Target sequence: MLLATFRKGRVNNAIRHFMWQTSLTFFYGARAAKRLGDAHEWGESGTDTKIDQHNNSVARSFAVRNWWSMLRWYYSGSFWWNLRHYALVYINKVYLKTRWP

Starting binder sequence: SKKELKELLEIFHALVAQLPINYFLYTVAVENGESPEEIKEELENVKKDIKSLKKVAKKIEKALDEL

Predicted starting complex, target first:
Amino acid sequence: MLLATFRKGRVNNAIRHFMWQTSLTFFYGARAAKRLGDAHEWGESGTDTKIDQHNNSVARSFAVRNWWSMLRWYYSGSFWWNLRHYALVYINKVYLKTRWP
Amino acid sequence: SKKELKELLEIFHALVAQLPINYFLYTVAVENGESPEEIKEELENVKKDIKSLKKVAKKIEKALDEL
């Protein structure tokens, strides 16, 4: 089952994976978020899998490092907007990948 | 099997977590006035999530019946 890749663009895919894995890490912790991410990528291989695994890892690290900011965004009702914002920042800085390598 | 059920439930959880994000991104596309084609594609991603959830839910139901 290919759960993750219903998007046409690699940029849109990177945004979704970032928001998805940062939020899972925020709510459940990095270990649980990784487990769900690996289950989501199960049976996939090649370039798209490598891109997704990289971006998922970046997202988990972001959430760990920025947990207090994410908590503040959650309280202020700006949670998803800020996660999308930082996904775009990370794409522009090439911290999130839209191609491999 | 119990192992199959556990795996299906994890996949289901991942899809449920993905759905609100894809819907949010659809609302952003609409708010930003993106092209009708791009808005349609964002909506199709939400619909694909629902279709995937329905498929996995059916497999979970079957796996439960086999316990």
């Amino acid at each position: 089952m290919l759960l993750a890749t219903f998007r046409k663009g690699r940029v849109n895919n990177a945004i979704r994976h970032f928001m998805w894995q940062t939020s899972l890490t925020f709510f459940y912790g990095a270990r649980a978020a990784k487990r769900l991410g690996d289950a989501h990528e199960w049976g996939e291989s090649g370039t798209d899998t490598k891109i997704d695994q990289h971006n998922n890892s970046v997202a988990r690290s972001f959430a760990v490092r920025n947990w207090w900011s994410m908590l503040r965004w959650y309280y202020s009702g700006s949670f998803w907007w800020n996660l999308r914002h930082y996904a775009l920042v990370y794409i522009n800085k090439v911290y999130l990948k839209t191609r491999w390598p | 099997s119990k192992k199959e059920l556990k795996e299906l439930l994890e996949i289901f959880h991942a899809l449920v977590a993905q759905l609100p994000i894809n819907y949010f991104l659809y609302t952003v596309a609409v708010e930003n006035g993106e092209s009708p084609e791009e808005i349609k594609e964002e909506l199709e991603n939400v619909k694909k999530d629902i279709k995937s959830l329905k498929k996995v839910a059916k497999k979970i139901e079957k796996a439960l019946d086999e316990l």

The target is a DUF6973 domain-containing protein from Streptomyces cinereoruber, and the binder is a 67-residue minibinder whose first helix lies across a helical site. There the target offers a hydrophobic surface formed by M19, W20, W80 and W81, with the basic side chains of R16 and R84 alongside and Y28, R35, L36 and H40 farther along. All structures and changes in binding described here come from computation, not measurement. Each round alters the best design so far, called the reference, and is judged against it.

Round 1 combines K6E+F24V+E41M, and the variant is predicted to bind more weakly. In the reference, binder K6 sits near the like charge of target R35, E41 grazes target K8, and F24 rests against target M19, W80, W81 and R84. The variant cannot be placed reliably, so its contacts are unknown. Loss of the aromatic ring is a plausible cause, although the three substitutions cannot be separated.

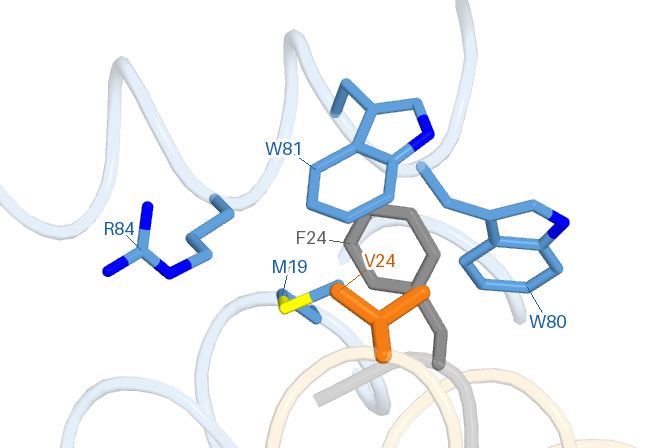
F24V is shown with the old side chain in gray, the new one in orange, and target M19, W80, W81 and R84 in blue. Only one of the repeated predictions is pictured each time, with dashes for its possible hydrogen bonds; the discussion ignores those that don't recur across predictions.

Round 2 tries Q18F on the first helix, and predicted affinity falls. The glutamine forms a hydrogen bond with target H40, which a phenylalanine side chain cannot make. That bond may matter in this sequence, but there is no dependable model of where the ring goes.

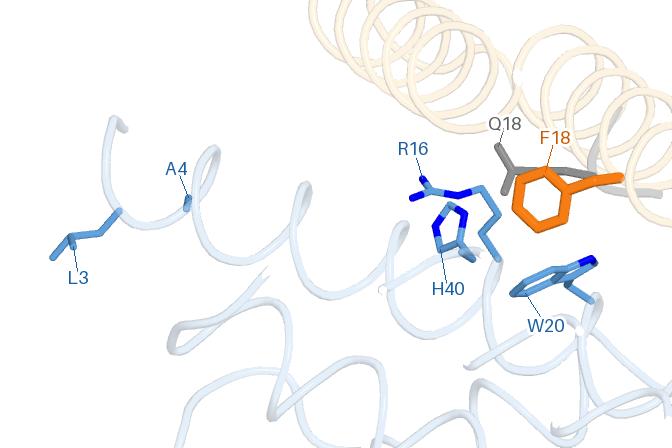
Q18F appears beside target R16, W20 and H40.

In round 3, Q18R is predicted to be harmful. The binder gives up the glutamine that bonds to target H40, and its placement again becomes uncertain. Arginine can donate hydrogen bonds too, so its greater length or positive charge may be the difficulty.

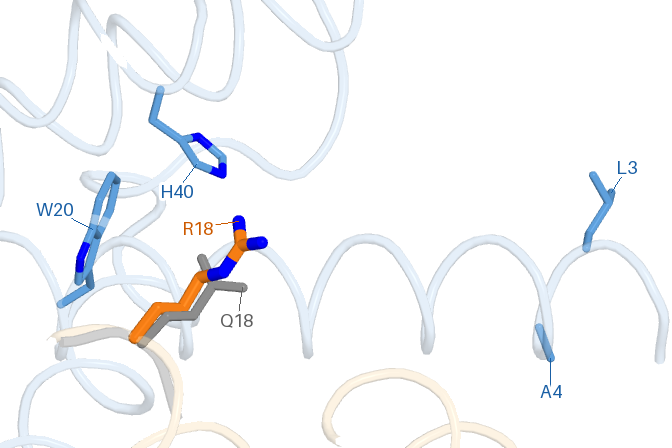
Q18R is drawn with target L3, A4, W20 and H40.

Round 4 makes T27S, which is predicted to be harmless but no improvement, so the reference stands. Neither threonine nor serine keeps a lasting contact with the target from this first-helix position, consistent with a methyl group that contributes little to recognition.

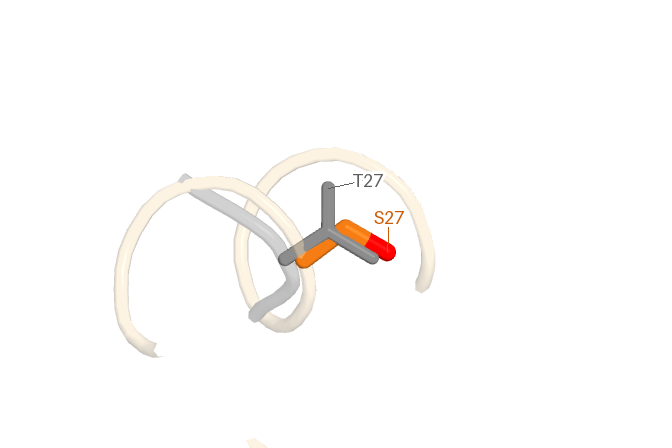
T27S is shown with no target residue near enough to draw.

With I21V, in round 5, the binder is predicted to bind more tightly, and this becomes the reference. Isoleucine lies against target M19, W20 and W80. Valine keeps those partners and also meets target R16, while the binder's neighboring P20 comes to rest on target W80. Both side chains are branched and hydrophobic, but valine is one carbon smaller, which may let the helix settle closer.

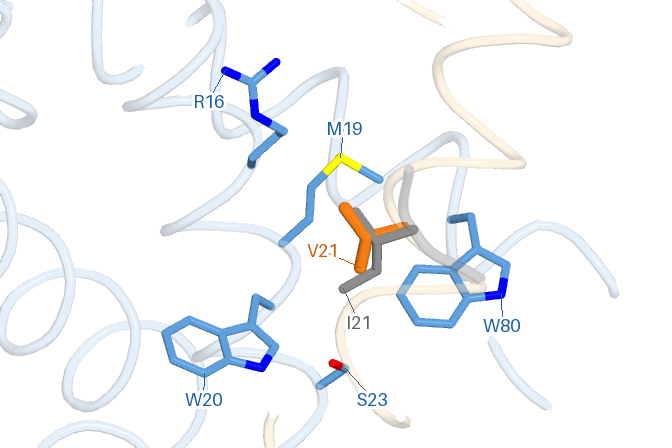
I21V is seen among target R16, M19, W20 and W80.

Round 6 introduces F24L, and predicted affinity falls sharply. The phenylalanine lies against target M19, W80, W81 and R84, whereas the leucine variant has no trustworthy bound arrangement. Hydrophobicity alone seems insufficient here. A broad, flat ring probably suits the tryptophans and the arginine better than a smaller aliphatic group, which would also fit the valine of round 1.

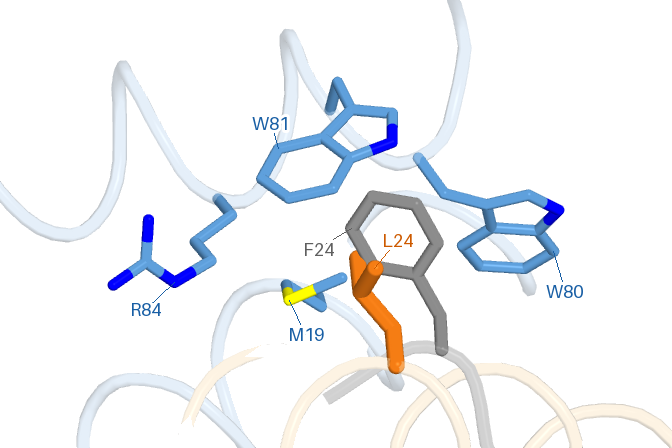
F24L faces target M19, W80, W81 and R84.

Round 7 shortens an acidic side chain with E10D. The substitution is predicted to be helpful and is carried forward. Aspartate preserves the salt bridge to target R35 and the contact with target L36, though it no longer lies along the arginine. Binder K6 also ceases to sit close to target R35. Relief of that repulsion could contribute, but the contacts do not settle the cause.

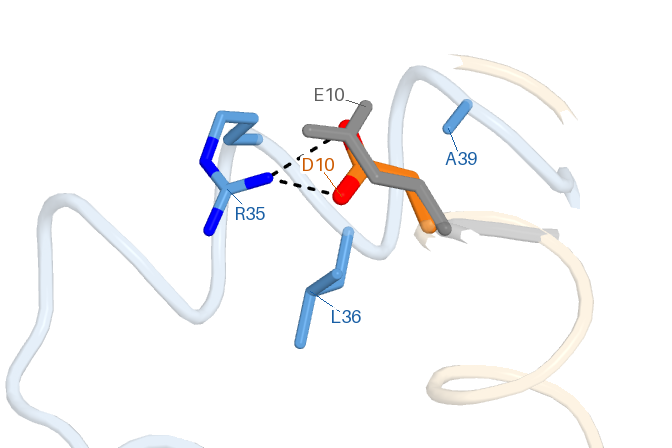
E10D is shown near target R35, L36 and A39.

After V21N, in round 8, the design is far less likely to bind, by the model. Valine is nestled against target M19, W20 and W80, and no reliable complex emerges with asparagine. The two are similar in size, so polarity is the likely problem: an amide buried here would give up water and find few hydrogen-bonding partners in return.

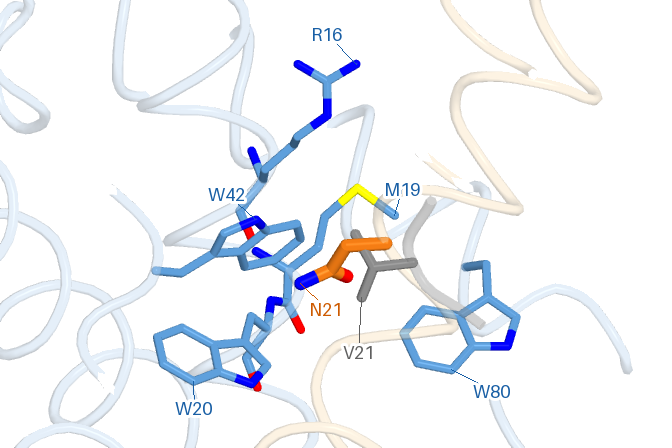
V21N, laid onto the earlier design's pose, is shown with target R16, M19, W20 and W80.

Round 9 brings A14Q+A17P+V21E, a combination predicted to be very harmful. In the reference, binder A14 makes a backbone hydrogen bond to target W20 and touches target L36 and H40, A17 meets target L24, and V21 occupies its hydrophobic patch. The variant's own contacts cannot be established. Glutamine could crowd a close approach, proline could distort the helix, and glutamate could bury a charge, but none can be singled out.

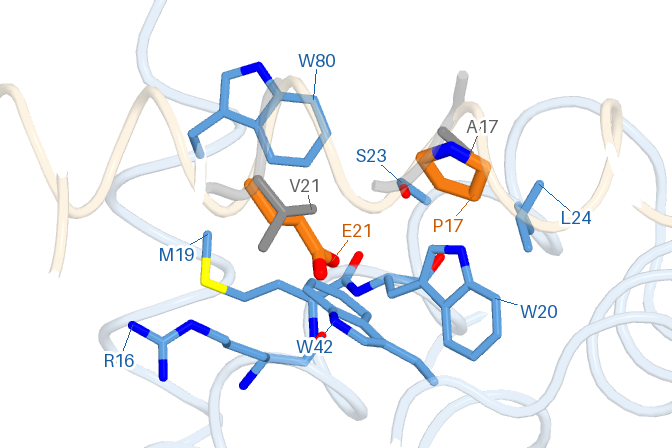
V21E and A17P, overlaid on the earlier design's pose, appear with target M19, W20, L24 and W80.

For H13Y+V21I+N45Q, in round 10, the prediction is weaker binding. Tyrosine keeps the histidine's packing against target Y28 and L36 but lacks its hydrogen bond to Y28. On the second helix, Q45 makes fuller contact with target R16 than asparagine does. Isoleucine retains valine's partners, yet binder P20 loses target W80 and binder L15 loses target H40. Undoing round 5 probably accounts for some of the decline, though the other substitutions may share in it.

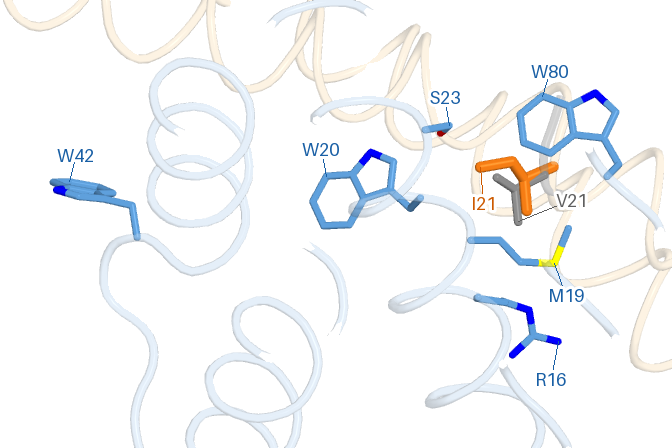
V21I is drawn among target R16, M19, W20 and W80.

Round 11 tests A17Y, and the variant is predicted to bind much more weakly. Alanine touches only target L24, while tyrosine also reaches target F27 and Y28 and hydrogen-bonds to the latter. Farther along the helix, however, binder P20 parts from target W80 and binder L25 from target R84. The large ring may prop the helix away from the hydrophobic surface, so that new local contacts come at the expense of overall fit.

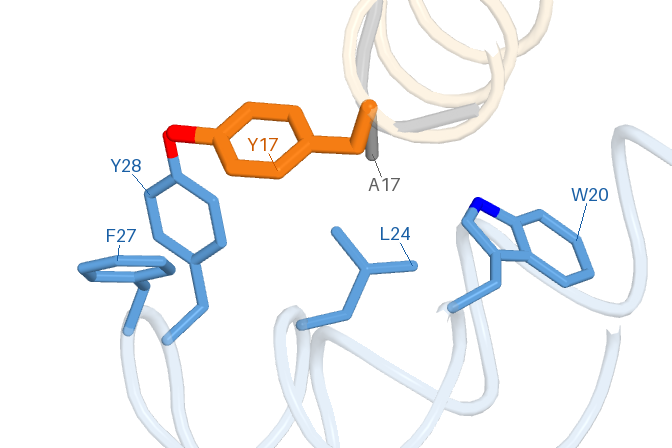
A17Y sits beside target W20, L24, F27 and Y28.

Round 12 joins H13A+Q18F+V56T. Predicted affinity rises, and all three pass into the reference. Alanine at 13 keeps target L36 but gives up both packing and a hydrogen bond with target Y28. Phenylalanine at 18 loses glutamine's hydrogen bond to target H40, still lies against target W20 and H40, and adds target R16 and H17. Position 56, on the second helix, has no stable contact before or after. Elsewhere, binder D10 regains packing on target R35, binder K6 returns near that arginine, and binder L15 leaves target H40.

The wider reach of F18 is an attractive explanation, but Q18F alone is predicted to be harmful in round 2. Its effect apparently depends on context, whether the accompanying substitutions or the V21 and D10 acquired since, and it cannot take sole credit.

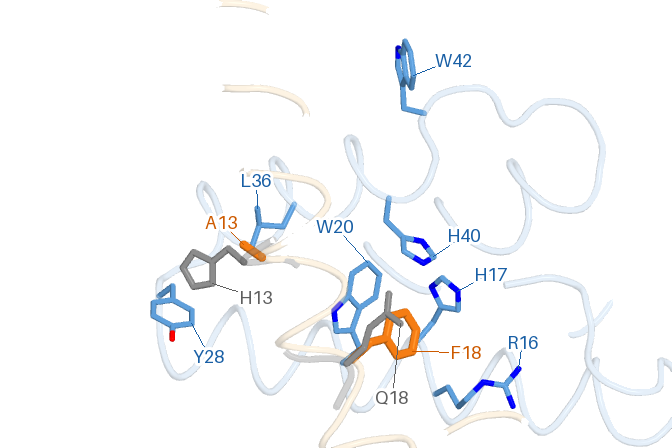
Q18F and H13A are shown with target R16, H17, W20, Y28, L36 and H40.

In round 13, F18L+E41P+E42F leaves the design less likely to bind, by the model. Leucine holds on to target R16, W20 and H40 but misses target H17. On the second helix, proline loses the faint contact of E41 with target K8, and F42 leans on target N12, which glutamate only brushes. Binder N22 also gains contact with target R16. The smaller side chain at 18, a proline within a helix and the removal of two acids near a basic surface are all possible costs.

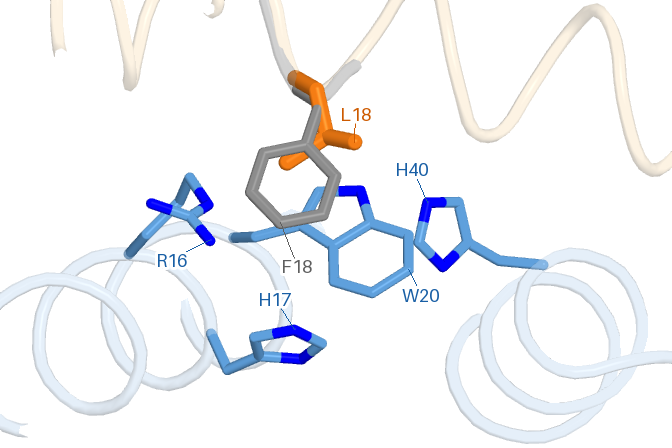
F18L appears against target R16, H17, W20 and H40.

Round 14 applies A14D+F24Y+E38H, and predicted affinity falls steeply. Aspartate at 14 hydrogen-bonds to target H40, but alanine's backbone bond to target W20 and its contact with target L36 disappear. Histidine at 38 still touches target K8 without glutamate's salt bridge. Tyrosine at 24 keeps all the partners of phenylalanine. Binder D10, I11 and F18 also lose packing against target R35, A39 and H17, respectively. These losses around position 14 suggest that aspartate displaces that stretch of helix, although the missing salt bridge or added hydroxyl may also count.

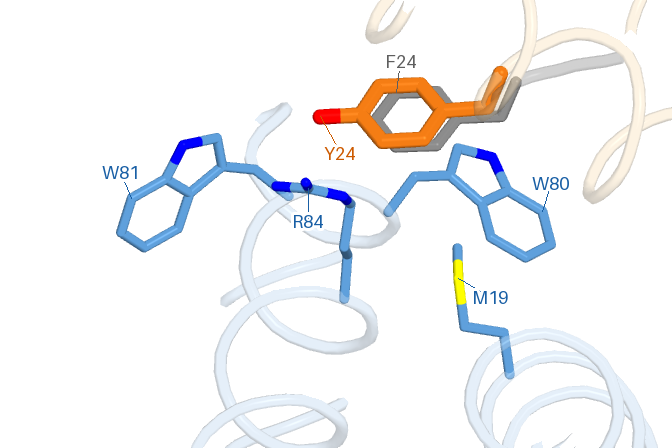
F24Y is seen with target M19, W80, W81 and R84.

The substitution in round 15, L25I, is predicted to be harmful. Leucine spans target I15, R16, M19 and R84, whereas its isomer reaches only R16 and M19. Binder D10 also loses its packing on target R35. Since size and hydrophobicity hardly change, shape is the probable cause: branching next to the backbone leaves less bulk at the tip to bridge these residues.

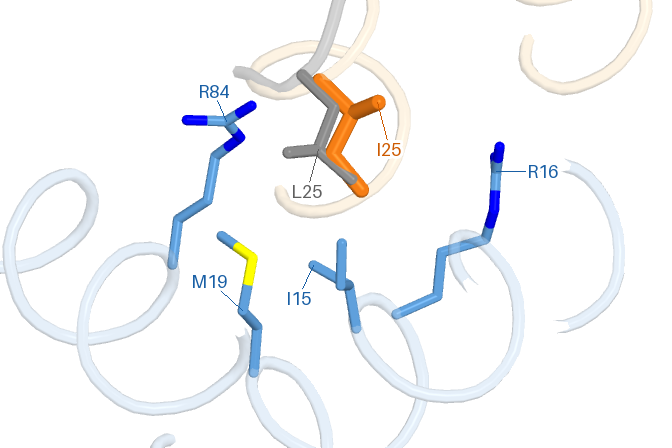
L25I lies near target I15, R16, M19 and R84.

Round 16 makes N22D, which is predicted to bind more tightly and becomes the reference. Asparagine only skims target R16, while aspartate settles against it and forms a salt bridge. On the second helix, binder N45 gains a hydrogen bond to target N12. With the side chain's shape almost unchanged, the benefit most likely comes from placing a complementary charge beside the arginine.

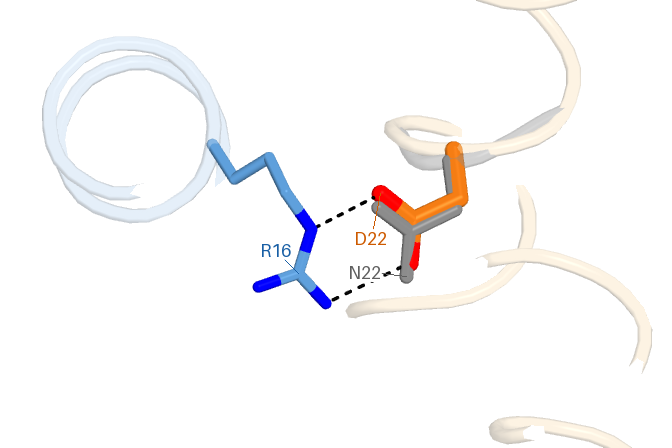
N22D is drawn next to target R16.

With P20S, in round 17, predicted affinity falls. Proline and serine both make only glancing contact with target W80, so the local contacts explain little. At a distance, binder D10 and A13 lose packing on target R35 and L36, respectively, and binder N45 loses its hydrogen bond to target N12. Proline may help by holding the first helix in a shape that fits the site.

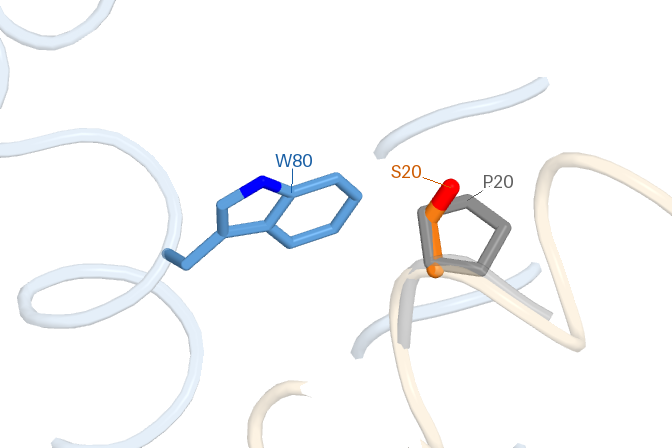
P20S is shown alongside target W80.

The best design overall is the one from round 16, which carries E10D+H13A+Q18F+I21V+N22D+V56T. Its interface is modelled with confidence, and it is predicted to bind far more tightly than the starting design.

Final binder sequence: SKKELKELLDIFAALVAFLPVDYFLYTVAVENGESPEEIKEELENVKKDIKSLKKTAKKIEKALDEL

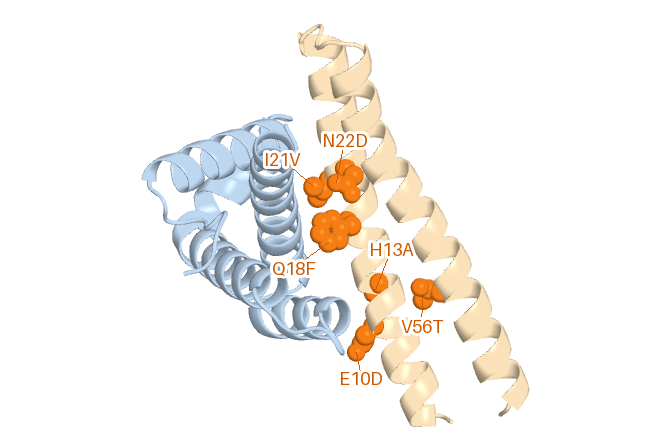
The whole final complex is shown with the target in pale blue, the binder in pale orange and the side chains that differ from the start as orange spheres.

Against this target, the predictions favor a closely fitted hydrophobic face on the binder's first helix. Position 21 does best with a compact valine against target M19, W20 and W80. Position 24 favors phenylalanine against target M19, W80, W81 and R84, supported by leucine at 25 and valine at 28. Phenylalanine at 18 fits beside target H17, W20 and H40, though only in the later sequence context. Alanines at 14 and 17 appear to allow a close approach, and proline is preferred to serine at 20.

Around this face, the favored design answers the target's positive charges with acids: binder D10 pairs with target R35, D22 and D49 with target R16, and E38 and E41 with target K8. Binder E42 and N45 add hydrogen bonds to target N12. Of these polar positions, only 10 and 22 have the support of single substitutions.

The predictions disfavor a polar side chain at 21, a smaller aliphatic one at 24, isoleucine at 25, arginine at 18 and a bulky ring at 17. Larger residues at 14 and new prolines at 17 or 41 are also suspect, although they appear only in combination with other substitutions.